# Matching a mixed polar and hydrophobic face of a HicA-family protein with an antibody Fv

The target is a HicA-family toxin of a type II toxin-antitoxin system from Kineococcus, and the binder is an antibody Fv with a heavy and a light chain. The chemical problem is one of mixture. The target's site combines hydrophobic side chains (Trp24, Leu37, Ile50, Phe52, Val58, Trp67) with charged ones (Arg32, Asp47, Arg49, Asp70), and much of it lies in loops, where exposed backbone also needs hydrogen-bonding partners. A binder must therefore satisfy grease, charge and backbone at once. Every structure and every outcome below is computed by a structure prediction model, and none has been checked by experiment.

Target sequence: MAGTTPADDARFDRLRKLAKAKGWTLEAPTKRHPGYLLTSGKPGEKDARIAFGAAGPVLTLAEVESWLQDLPRA

Starting design, heavy and light chains: VH: EVKLQESGAELVKPGASVKLSCKASGYTITSHSMDWVKQRPGQGLEWIGNIYPDIDLLNYNEKFKNKATLTVDTSSSTAYMQLSSLTSDDSAVYYCARAYGPGYTGGGNLLAFWGQGTSVTVSS VL: DIVMTQSQKFMSTSVGDRVSITCKASQNIHNSLSWYQQKPGKSPKPLIYWASRRYTGVPDRFTGSRSGTDFTLTISNVQSEDLADYFCEQQRLSPATFGAGTKLELK

Here is the predicted structure of the unmutated complex.
């Protein structure tokens, strides 16, 4: 299991705020998923959408950043 | 050898529910996502949703969120899709499909293994 | 939803020909595109993933390529067993979506 580094934590904090400003939720790794989840709006809501990376919904921070760059400015 | 064996054809009446099964063999069912796909005659393919059992993640196409319910029974190595409140628009072939990789290996979204399809016919 | 457009519903060809089937995404999906082959009465079969990588066992005559949001499946030296429907699929953003398909037929 890959842990996070202080640089990853700082990058996560920036990207989480950016995601929220655009109406998305960024979830940090847990024991269940060893990477990041990026969901439109609230996870589990009727119209929520999930972003997929190269290997499915569990993203790297680089993939999160790439995904957020595709989104329109708030 | 990975195999996905789907349940047999269904002839059902409008308003009923049906539960389709997809029995997995040749791998541990919790190790990969299972996707469900609808195909109507003369129509393209529609993604219904998927389940990632190892991370308890369910994703539904909004079009099907109130129509389909996806589950996995690990003890029987079987994935299920329940379709409720059936109408003629639900008449289709339904596929289960397993992703290529476990979600961490690149190409994990490719639907590499497909069941043979279950035909559902809704008629009055 | 991300729309995947296969503008040609039918393509006519002859054995030995080179054909290209196109698919256009309505927004940037990077390389998150797969190609499938389907014959009548059969389940889809994987051909290409990540825009250009061949699935195991797929002949070299099948190639995938990308230019921006335009994706192409090229079949060189078409064989009679290649006559089928071909679908693209994106899994960049849920819901995953498929193109409407292109049916490859003999002239």
């Amino acid at each position: 299991m890959a842990g996070t580094t202080p640089a990853d934590d700082a990058r996560f904090d920036r990207l989480r705020k950016l995601a929220k400003a655009k109406g998305w939720t960024l979830e940090a790794p847990t024991k269940r998923h060893p990477g990041y989840l990026l969901t439109s709006g609230k996870p589990g809501e009727k119209d929520a959408r999930i972003a997929f990376g190269a290997a499915g919904p569990v993203l790297t921070l680089a993939e999160v950043e790439s995904w957020l760059q595709d989104l329109p400015r708030a | 050898e990975v195999k996905l064996q789907e349940s047999g054809a269904e002839l059902v009446k409008p308003g009923a529910s049906v539960k389709l099964s997809c029995k997995a063999s040749g791998y541990t069912i919790t190790s990969h996502s299972m996707d469900w796909v609808k195909q109507r005659p003369g129509q393209g393919l529609e993604w219904i949703g998927n389940i990632y059992p190892d991370i308890d993640l369910l994703n539904y196409n909004e079009k099907f969120k109130n129509k389909a319910t996806l589950t996995v029974d690990t003890s029987s190595s079987t994935a299920y899709m329940q379709l409720s409140s059936l109408t003629s628009d639900d008449s289709a072939v339904y596929y289960c499909a397993r992703a290529y990789g476990p979600g961490y290996t690149g190409g994990g979204n490719l639907l590499a293994f497909w069941g043979q399809g279950t035909s559902v016919t809704v008629s009055s | 939803d991300i729309v995947m457009t296969q503008s040609q519903k039918f393509m006519s060809t002859s054995v030995g020909d080179r054909v290209s089937i196109t698919c256009k995404a309505s927004q940037n999906i990077h390389n998150s595109l797969s190609w499938y082959q389907q014959k009548p009465g059969k389940s889809p079969k994987p051909l290409i993933y990540w825009a250009s990588r061949r699935y195991t066992g797929v002949p070299d005559r099948f190639t995938g390529s990308r230019s921006g949001t335009d994706f192409t499946l090229t079949i060189s030296n078409v064989q009679s067993e290649d006559l089928a429907d071909y679908f693209c699929e994106q899994q960049r953003l849920s819901p995953a979506t498929f193109g409407a398909g292109t049916k490859l037929e003999l002239k």

Residues are numbered sequentially along each chain, not by an antibody numbering scheme. In the starting design, the heavy chain covers the target's Arg32 to Pro34 and Pro57 to Val58, while the light chain covers Trp24, Trp67 and Asp70. The two meet around Ile50 to Ala54. Each step below is compared with the incumbent, the best design so far.

1. The first step joins two mutations, heavy p.Tyr104Ser/light p.Arg92Asp. Heavy Tyr104, in CDR-H3, packs against the target's Pro34 and Val58. Light Arg92, in CDR-L3, forms a salt bridge with the target's Asp70, lies against Trp67, and hydrogen-bonds through its backbone to Phe52 and Trp67. In the double variant, the binder's hold on the target is predicted to be much weaker, and the starting design remains the incumbent. Neither new side chain is placed with confidence. Aspartate probably repels Asp70 where arginine attracted it, but the share of each mutation cannot be separated.

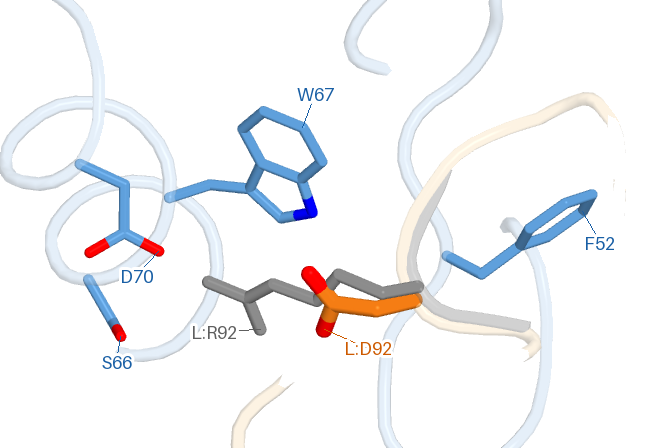
Light p.Arg92Asp laid onto the earlier design's pose, with the old side chain in gray, the new one in orange and the target's Phe52, Ser66, Trp67 and Asp70 in blue. The close-ups each come from a single predicted structure, whose polar contacts are dashed; the text goes by what most predictions agree on, which may be fewer bonds.

2. The next step is light p.Asn28Asp/p.Leu93Ser. Asn28, in CDR-L1, only grazes the target's Asp70, whereas Leu93, in CDR-L3, sits among Trp24, Arg49 and Trp67. Predicted affinity of the binder for the target following the double mutation, with the incumbent as reference, decreases greatly, so the pair is dropped. The model settles on no reliable position for either new residue. Serine is likely too small and polar to replace leucine between two tryptophans, though Asn28Asp may contribute as well.

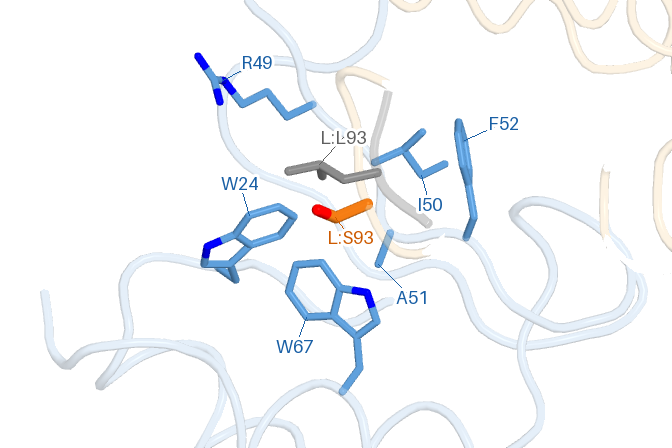
Light p.Leu93Ser, shown with the target's Trp24, Arg49, Ile50, Ala51, Phe52 and Trp67.

3. Heavy p.Asn59Ile changes a CDR-H2 residue whose asparagine packs against the target's Ile50. One would expect the Asn59Ile variant, compared with the incumbent, to bind the target more tightly, and it becomes the new incumbent. In the model, Ile59 touches Phe52 and Pro57 as well as Ile50. Light His30 and Pro95 also gain packing on Asp70 and Arg49, while heavy Lys65 loses its contact with Lys46 and light Arg92 its backbone hydrogen bond to Trp67. The likely reason is that a hydrophobic side chain suits these hydrophobic neighbors better than an amide.

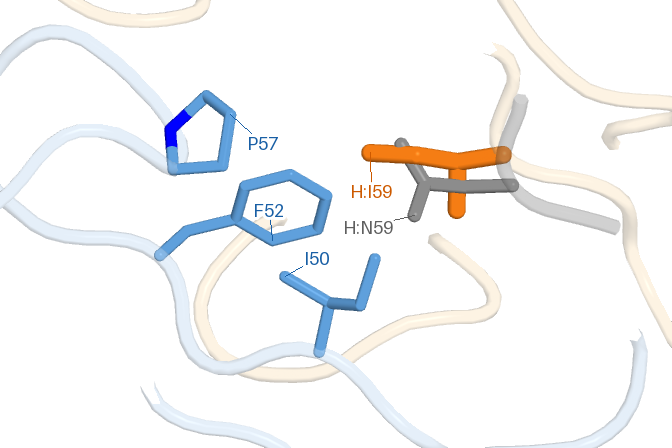
Heavy p.Asn59Ile, shown with the target's Ile50, Phe52 and Pro57.

4. Light p.Ser94Pro alters a CDR-L3 residue that holds the target largely by hydrogen bonds. The backbone of Ser94 bonds to the backbone of Ile50 and to Arg49, its side chain bonds to the backbone of Ile50, and it also packs on Phe52. In the Ser94Pro variant, the binder's hold on the target is predicted to be far weaker, and the Ile59 design stays in place. Pro94 has no dependable modelled position. Proline lacks both the serine hydroxyl and a backbone N-H, which probably costs part of this network.

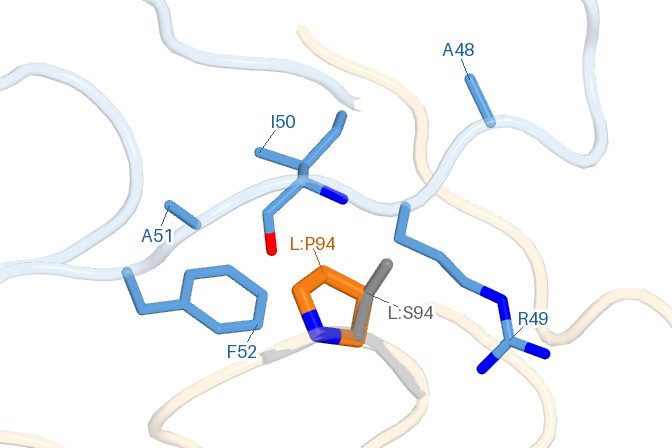
Light p.Ser94Pro laid onto the earlier design's pose, shown with the target's Ala48, Arg49, Ile50, Ala51 and Phe52.

5. Heavy p.Tyr104Phe removes a single hydroxyl from the CDR-H3 tyrosine that packs against the target's Pro34 and Val58. Predicted affinity for the target, with the incumbent as reference, decreases sharply, and Tyr104 is retained. Yet Phe104 keeps both packing contacts, and the only other change is that heavy Glu62 no longer lies close to the like-charged Asp47. The contacts do not explain the size of the loss. The hydroxyl seems to matter, but the model shows no bond that says how.

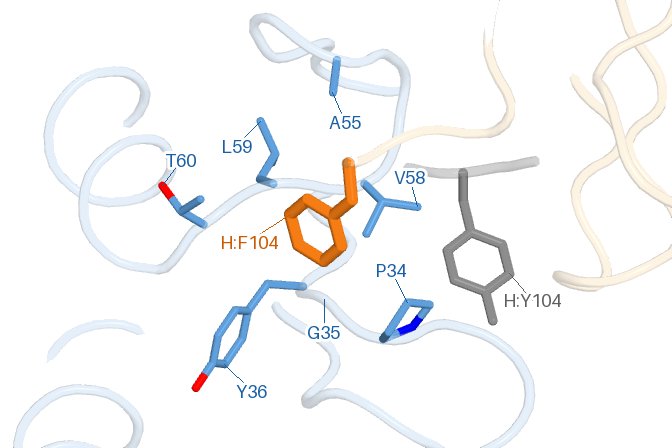
Heavy p.Tyr104Phe, with the old binder laid onto the new pose, shown with the target's Pro34, Gly35, Tyr36, Ala55, Val58, Leu59 and Thr60.

6. Heavy p.Thr105Lys falls next door in CDR-H3, where threonine makes only marginal contact with the target's Ala55. One would expect the Thr105Lys variant to bind the target about as tightly as the incumbent, and the mutation is not carried forward. Lys105 makes the same slight contact, and heavy Glu62 gains a salt bridge with Arg49. A side chain so little engaged probably has little to lose, even when its size and charge change.

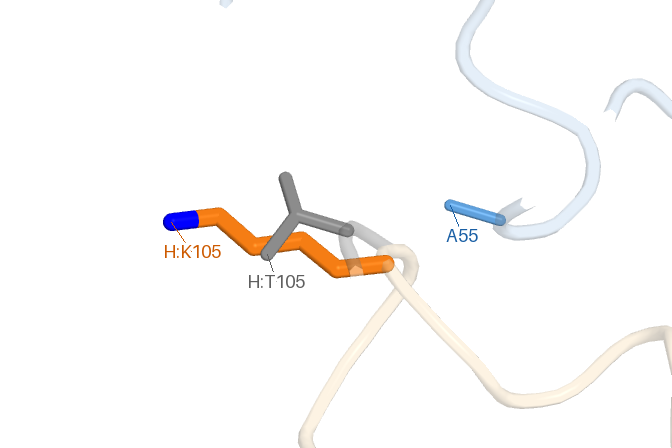
Heavy p.Thr105Lys, shown with the target's Ala55.

7. Light p.Ser94Glu returns to the CDR-L3 serine that hydrogen-bonds to the target's Arg49 and Ile50 and packs on Phe52. In the Ser94Glu variant, the binder's predicted hold on the target is much weaker, and serine is kept. Glu94 cannot be placed with confidence. Glutamate, unlike proline, has a backbone N-H, but it too lacks the small serine hydroxyl, and its larger, charged side chain probably fits poorly here.

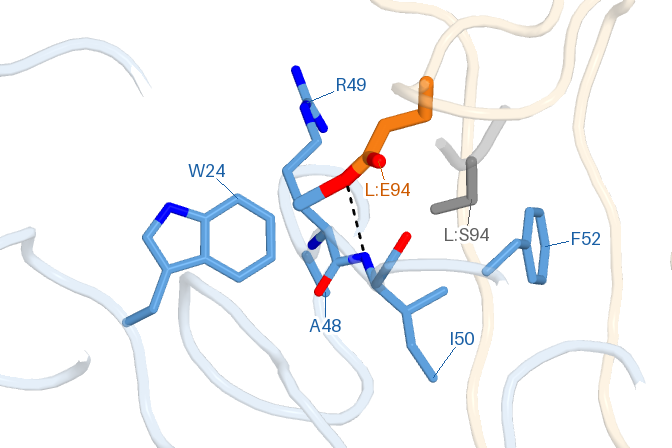
Light p.Ser94Glu, shown with the target's Trp24, Ala48, Arg49, Ile50 and Phe52.

8. Heavy p.Asn109Asp replaces a CDR-H3 amide with a carboxylate. The side chain of Asn109 hydrogen-bonds to the target's backbone at Gly53 and Gly56. The computed affinity of the variant, with the incumbent as reference, decreases by a wide margin, and asparagine stays. Asp109 makes only loose contact with Ala54, Ala55 and Gly56, although heavy Asp56 gains a salt bridge with Arg32. Aspartate is close to asparagine in size, so the loss more likely reflects its charge and altered hydrogen bonding.

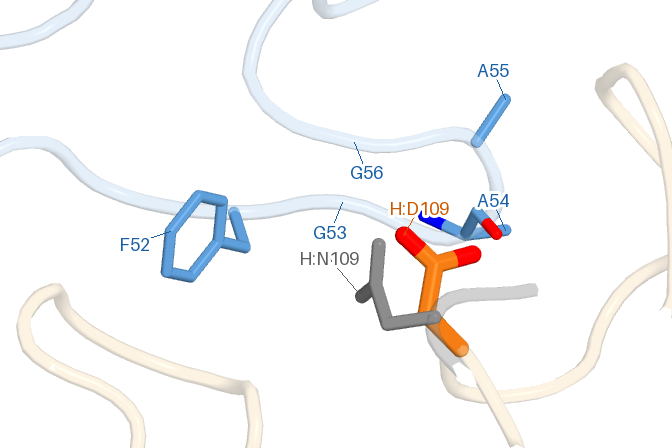
Heavy p.Asn109Asp, shown with the target's Phe52, Gly53, Ala54, Ala55 and Gly56.

9. Heavy p.Ile59Leu exchanges one hydrophobic side chain for its isomer at the CDR-H2 position that packs against the target's Ile50, Phe52 and Pro57. One would expect the Ile59Leu variant, compared with the incumbent, to bind the target much more weakly, so isoleucine remains. Leu59 still packs on Ile50 and Phe52 but no longer on Pro57, and heavy Glu62 moves out of the reach of Asp47. Since the two residues are equally greasy, side-chain shape is the likelier cause.

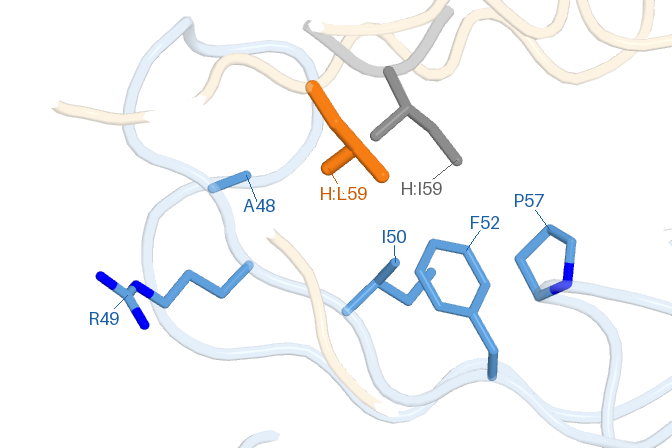
Heavy p.Ile59Leu, shown with the target's Ala48, Arg49, Ile50, Phe52 and Pro57.

10. Heavy p.Tyr52Glu changes a CDR-H2 tyrosine whose ring lies against the target's Pro57. In the Tyr52Glu variant, the binder's hold on the target is expected to be far weaker, and the incumbent is unchanged. Glu52 has no well-defined place in the model. A charged, non-aromatic side chain is probably a poor partner for proline.

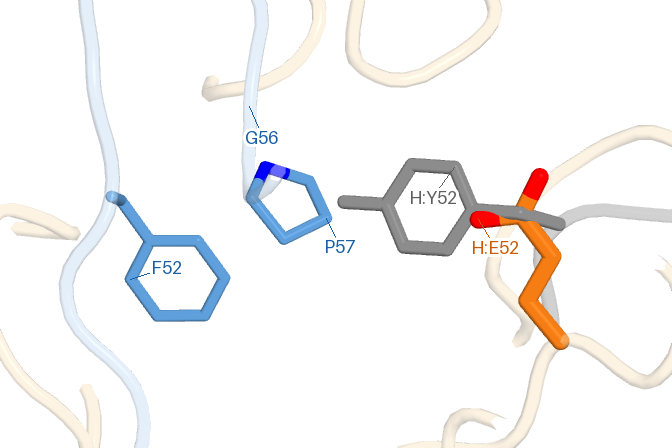
Heavy p.Tyr52Glu, shown with the target's Phe52, Gly56 and Pro57.

11. Light p.Gln91Arg lengthens a CDR-L3 side chain that packs against the target's Phe52 and gives it a positive charge. Predicted affinity for the target, with the incumbent as reference, increases, and the Arg91 design becomes the new incumbent. Arg91 still packs on Phe52 and gains no contact of its own. The gains lie elsewhere: heavy Asp56 forms a salt bridge with Arg32, and the side chain of heavy Asn109 hydrogen-bonds to the backbone of Ala54. How Arg91 might bring these about is not evident from the contacts.

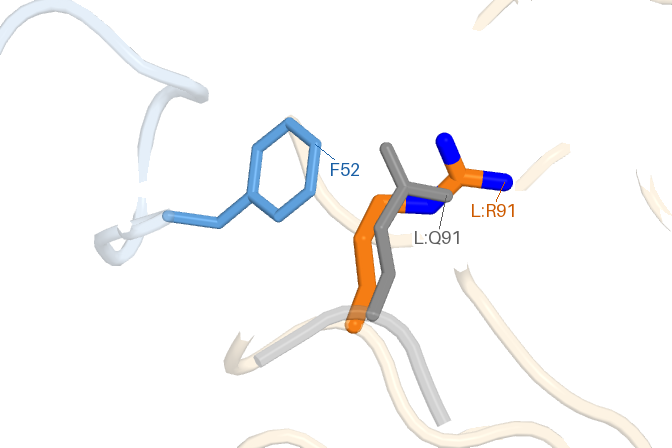
Light p.Gln91Arg, shown with the target's Phe52.

12. Heavy p.Ile55Val trims one carbon from a CDR-H2 residue that packs against the target's Arg32 and His33. One would expect the Ile55Val variant to bind the target much more weakly than the incumbent, and isoleucine is kept. Val55 touches the same two residues, and heavy Leu57 gains packing on Ile50. However, the Asp56 salt bridge with Arg32, the packing of heavy Ile59 on Phe52 and the Asn109 bond to Ala54 all disappear. The shorter side chain may fill its place less well and disturb its neighbors.

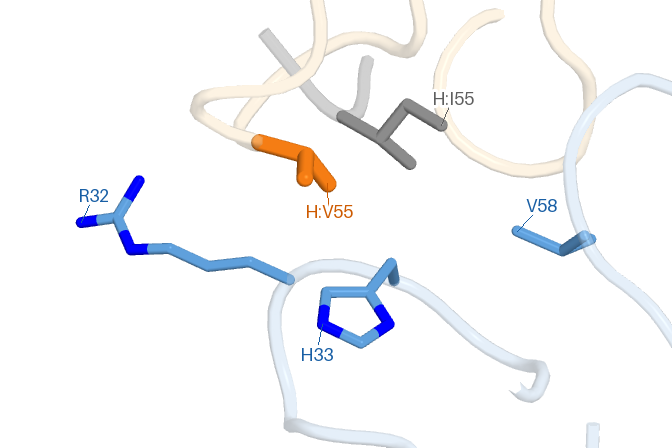
Heavy p.Ile55Val, shown with the target's Arg32, His33 and Val58.

13. Heavy p.Tyr52His tests a second replacement for the tyrosine that packs on the target's Pro57. In the Tyr52His variant, the binder's hold on the target is predicted to be much weaker, and Tyr52 stays. His52 is not confidently positioned. Histidine is aromatic, but like glutamate it is smaller and more polar than tyrosine, which probably makes it a weaker cover for proline.

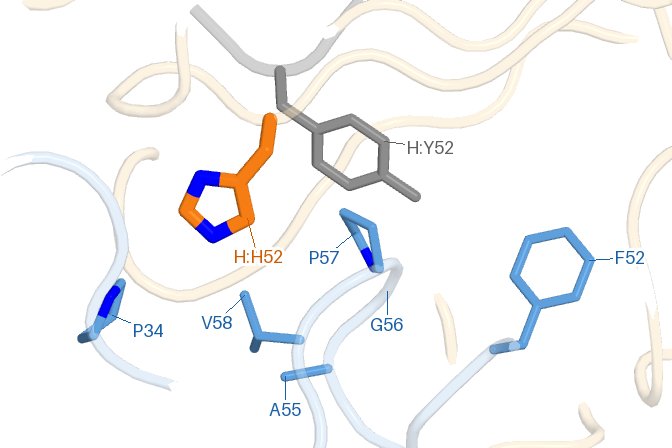
Heavy p.Tyr52His, shown with the target's Pro34, Phe52, Ala55, Gly56, Pro57 and Val58.

14. This step combines heavy p.Ile59Leu/light p.Leu93Lys. In the incumbent, Ile59 packs on the target's Ile50 and Phe52, and Leu93 lies against Trp24, Arg49 and Trp67. Predicted affinity following the double mutation, with the incumbent as reference, decreases greatly, and neither change is kept. Both new residues lack a reliable modelled position. Lysine probably places a positive charge near Arg49, but Ile59Leu alone is already predicted to be costly in an earlier incumbent, so the added effect of lysine is unknown.

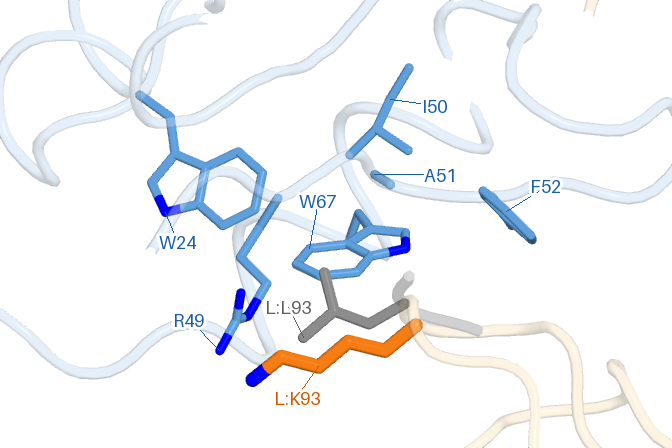
Light p.Leu93Lys, shown with the target's Trp24, Arg49, Ile50, Ala51, Phe52 and Trp67.

15. Light p.Pro95Tyr replaces a compact CDR-L3 proline, which packs against the target's Arg49, with a large aromatic residue. One would expect the Pro95Tyr variant, compared with the incumbent, to bind the target far more weakly, and proline remains. The model gives Tyr95 no trustworthy position. The likely difficulty is bulk, or the loss of proline's rigidity in the loop.

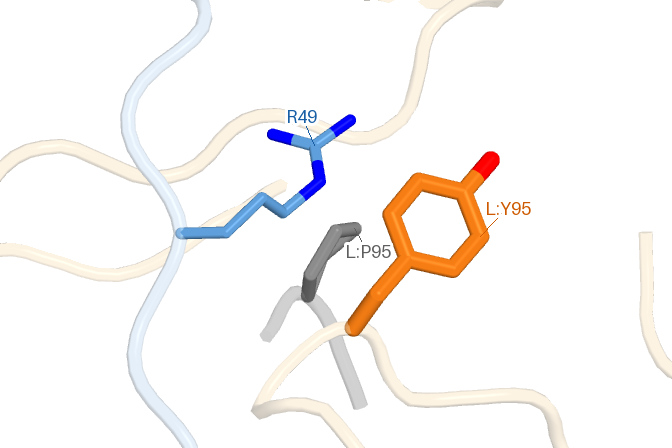
Light p.Pro95Tyr, shown with the target's Arg49.

16. Heavy p.Asp54Arg/light p.Leu93Asn is again a pair. Asp54, in CDR-H2, hydrogen-bonds through its backbone to the target's Arg32, and Leu93 packs on Trp24, Arg49 and Trp67. In the double variant, the binder's hold on the target is predicted to be much weaker, and the Arg91 design stands. The whole pose shifts. Arg54 now packs on Pro34, Asn93 keeps only Trp24, heavy Tyr52 moves from Pro57 to Val58, and the Asp56 salt bridge with Arg32 is lost. An added positive charge near Arg32 is a plausible cause, but the two mutations cannot be told apart.

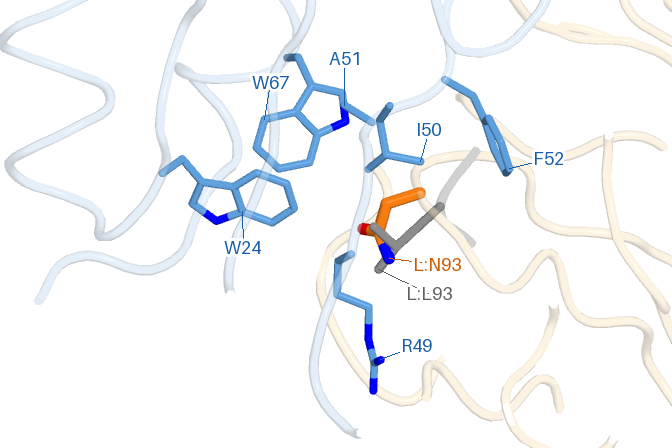
Light p.Leu93Asn, shown with the target's Trp24, Arg49, Ile50, Ala51, Phe52 and Trp67.

17. Heavy p.Ile55Leu/p.Leu110Tyr changes the CDR-H2 residue that packs on the target's Arg32 and His33, together with a CDR-H3 residue that has no steady contact with the target. Predicted affinity, with the incumbent as reference, increases, and the double variant becomes the new incumbent. Leu55 packs on His33 alone, and Tyr110 still lacks a steady contact. Heavy Leu57 reaches Leu37, and the backbones of heavy Gly103 and Asn109 bond to those of Val58 and Ala54. In exchange, the Asn109 side chain loses its bonds to Gly53 and Ala54, and light Arg91 its packing on Phe52. The new backbone bonds may account for the gain, but which mutation brings them is unresolved.

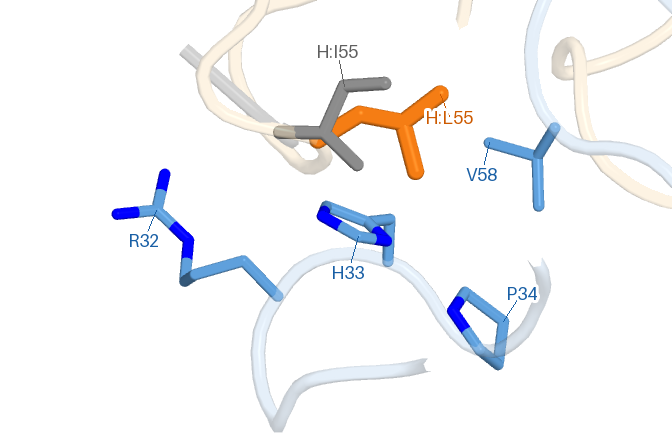
Heavy p.Ile55Leu, shown with the target's Arg32, His33, Pro34 and Val58.

18. Heavy p.Gly103Arg puts a long, charged side chain on the CDR-H3 glycine whose backbone bonds to that of the target's Val58. One would expect the Gly103Arg variant to bind the target much more weakly than the incumbent, and glycine is kept. Arg103 only skims Arg32 and the stretch from Ala55 to Val58, and the backbone bond is gone. Heavy Leu57 also shifts from Leu37 to Ile50, and Glu62 leaves Asp47. The bulk of arginine probably prevents the close backbone approach that glycine allows.

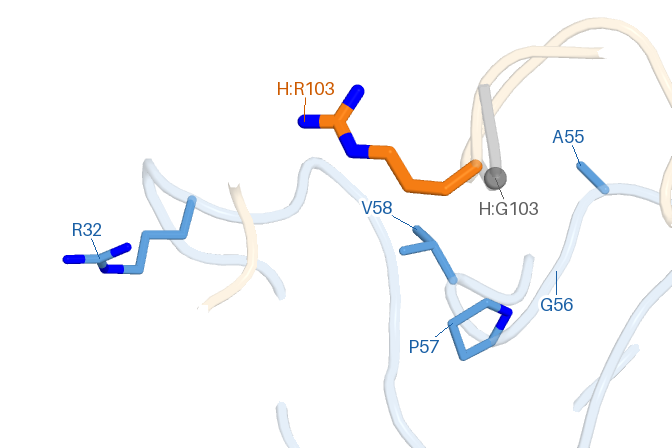
Heavy p.Gly103Arg, shown with the target's Arg32, Ala55, Gly56, Pro57 and Val58.

The overall best is therefore the design from step 17, which carries heavy p.Ile55Leu/p.Asn59Ile/p.Leu110Tyr and light p.Gln91Arg. Its predicted affinity is far higher than that of the starting design.

Final design, heavy and light chains: VH: EVKLQESGAELVKPGASVKLSCKASGYTITSHSMDWVKQRPGQGLEWIGNIYPDLDLLIYNEKFKNKATLTVDTSSSTAYMQLSSLTSDDSAVYYCARAYGPGYTGGGNYLAFWGQGTSVTVSS VL: DIVMTQSQKFMSTSVGDRVSITCKASQNIHNSLSWYQQKPGKSPKPLIYWASRRYTGVPDRFTGSRSGTDFTLTISNVQSEDLADYFCEQRRLSPATFGAGTKLELK

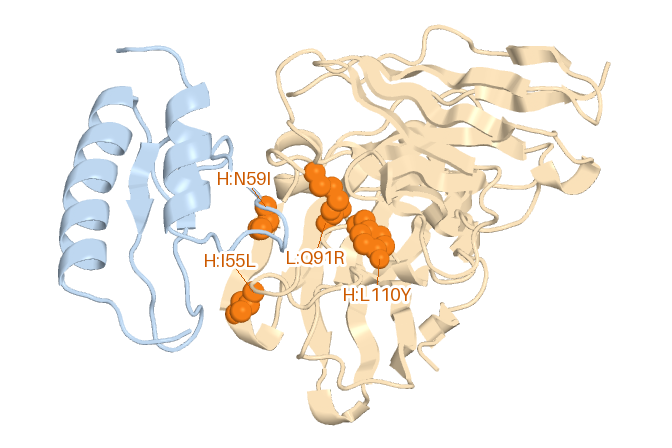
The whole final complex, with the target in pale blue, the binder in pale orange and the side chains that differ from the start as orange spheres.

What this target wants from a binder, as far as the predictions go, is a close match of shape as well as polarity. On the heavy chain, they favor isoleucine at position 59, against Ile50, Phe52 and Pro57, over both asparagine and its isomer leucine. They favor tyrosine at 52, over Pro57, where glutamate and histidine both fare badly, and tyrosine at 104, where even phenylalanine does. Position 55 wants a hydrophobic side chain larger than valine; leucine appears there only alongside Tyr110, so its own merit is open.

Where the target presents backbone, small or neutral polar residues are favored: glycine at heavy 103, asparagine at heavy 109 and serine at light 94. Charge or bulk at these positions is best avoided. Position 105 of the heavy chain, at the margin, tolerates lysine without gain.

On the light chain, proline at 95 is favored over tyrosine, and arginine at 91 over glutamine, for reasons the contacts leave unclear. Leucine at 93 suits the pocket of Trp24, Arg49 and Trp67, and arginine at 92 pairs with Asp70. Polar or charged replacements at 93 and aspartate at 92 appear only in failing pairs, so those two preferences are likely rather than isolated. Finally, the final model keeps acidic residues opposite the target's arginines, heavy Asp56 with Arg32 and light Asp1 with Arg49. Neither is mutated here, but complementary charge makes both sensible to preserve.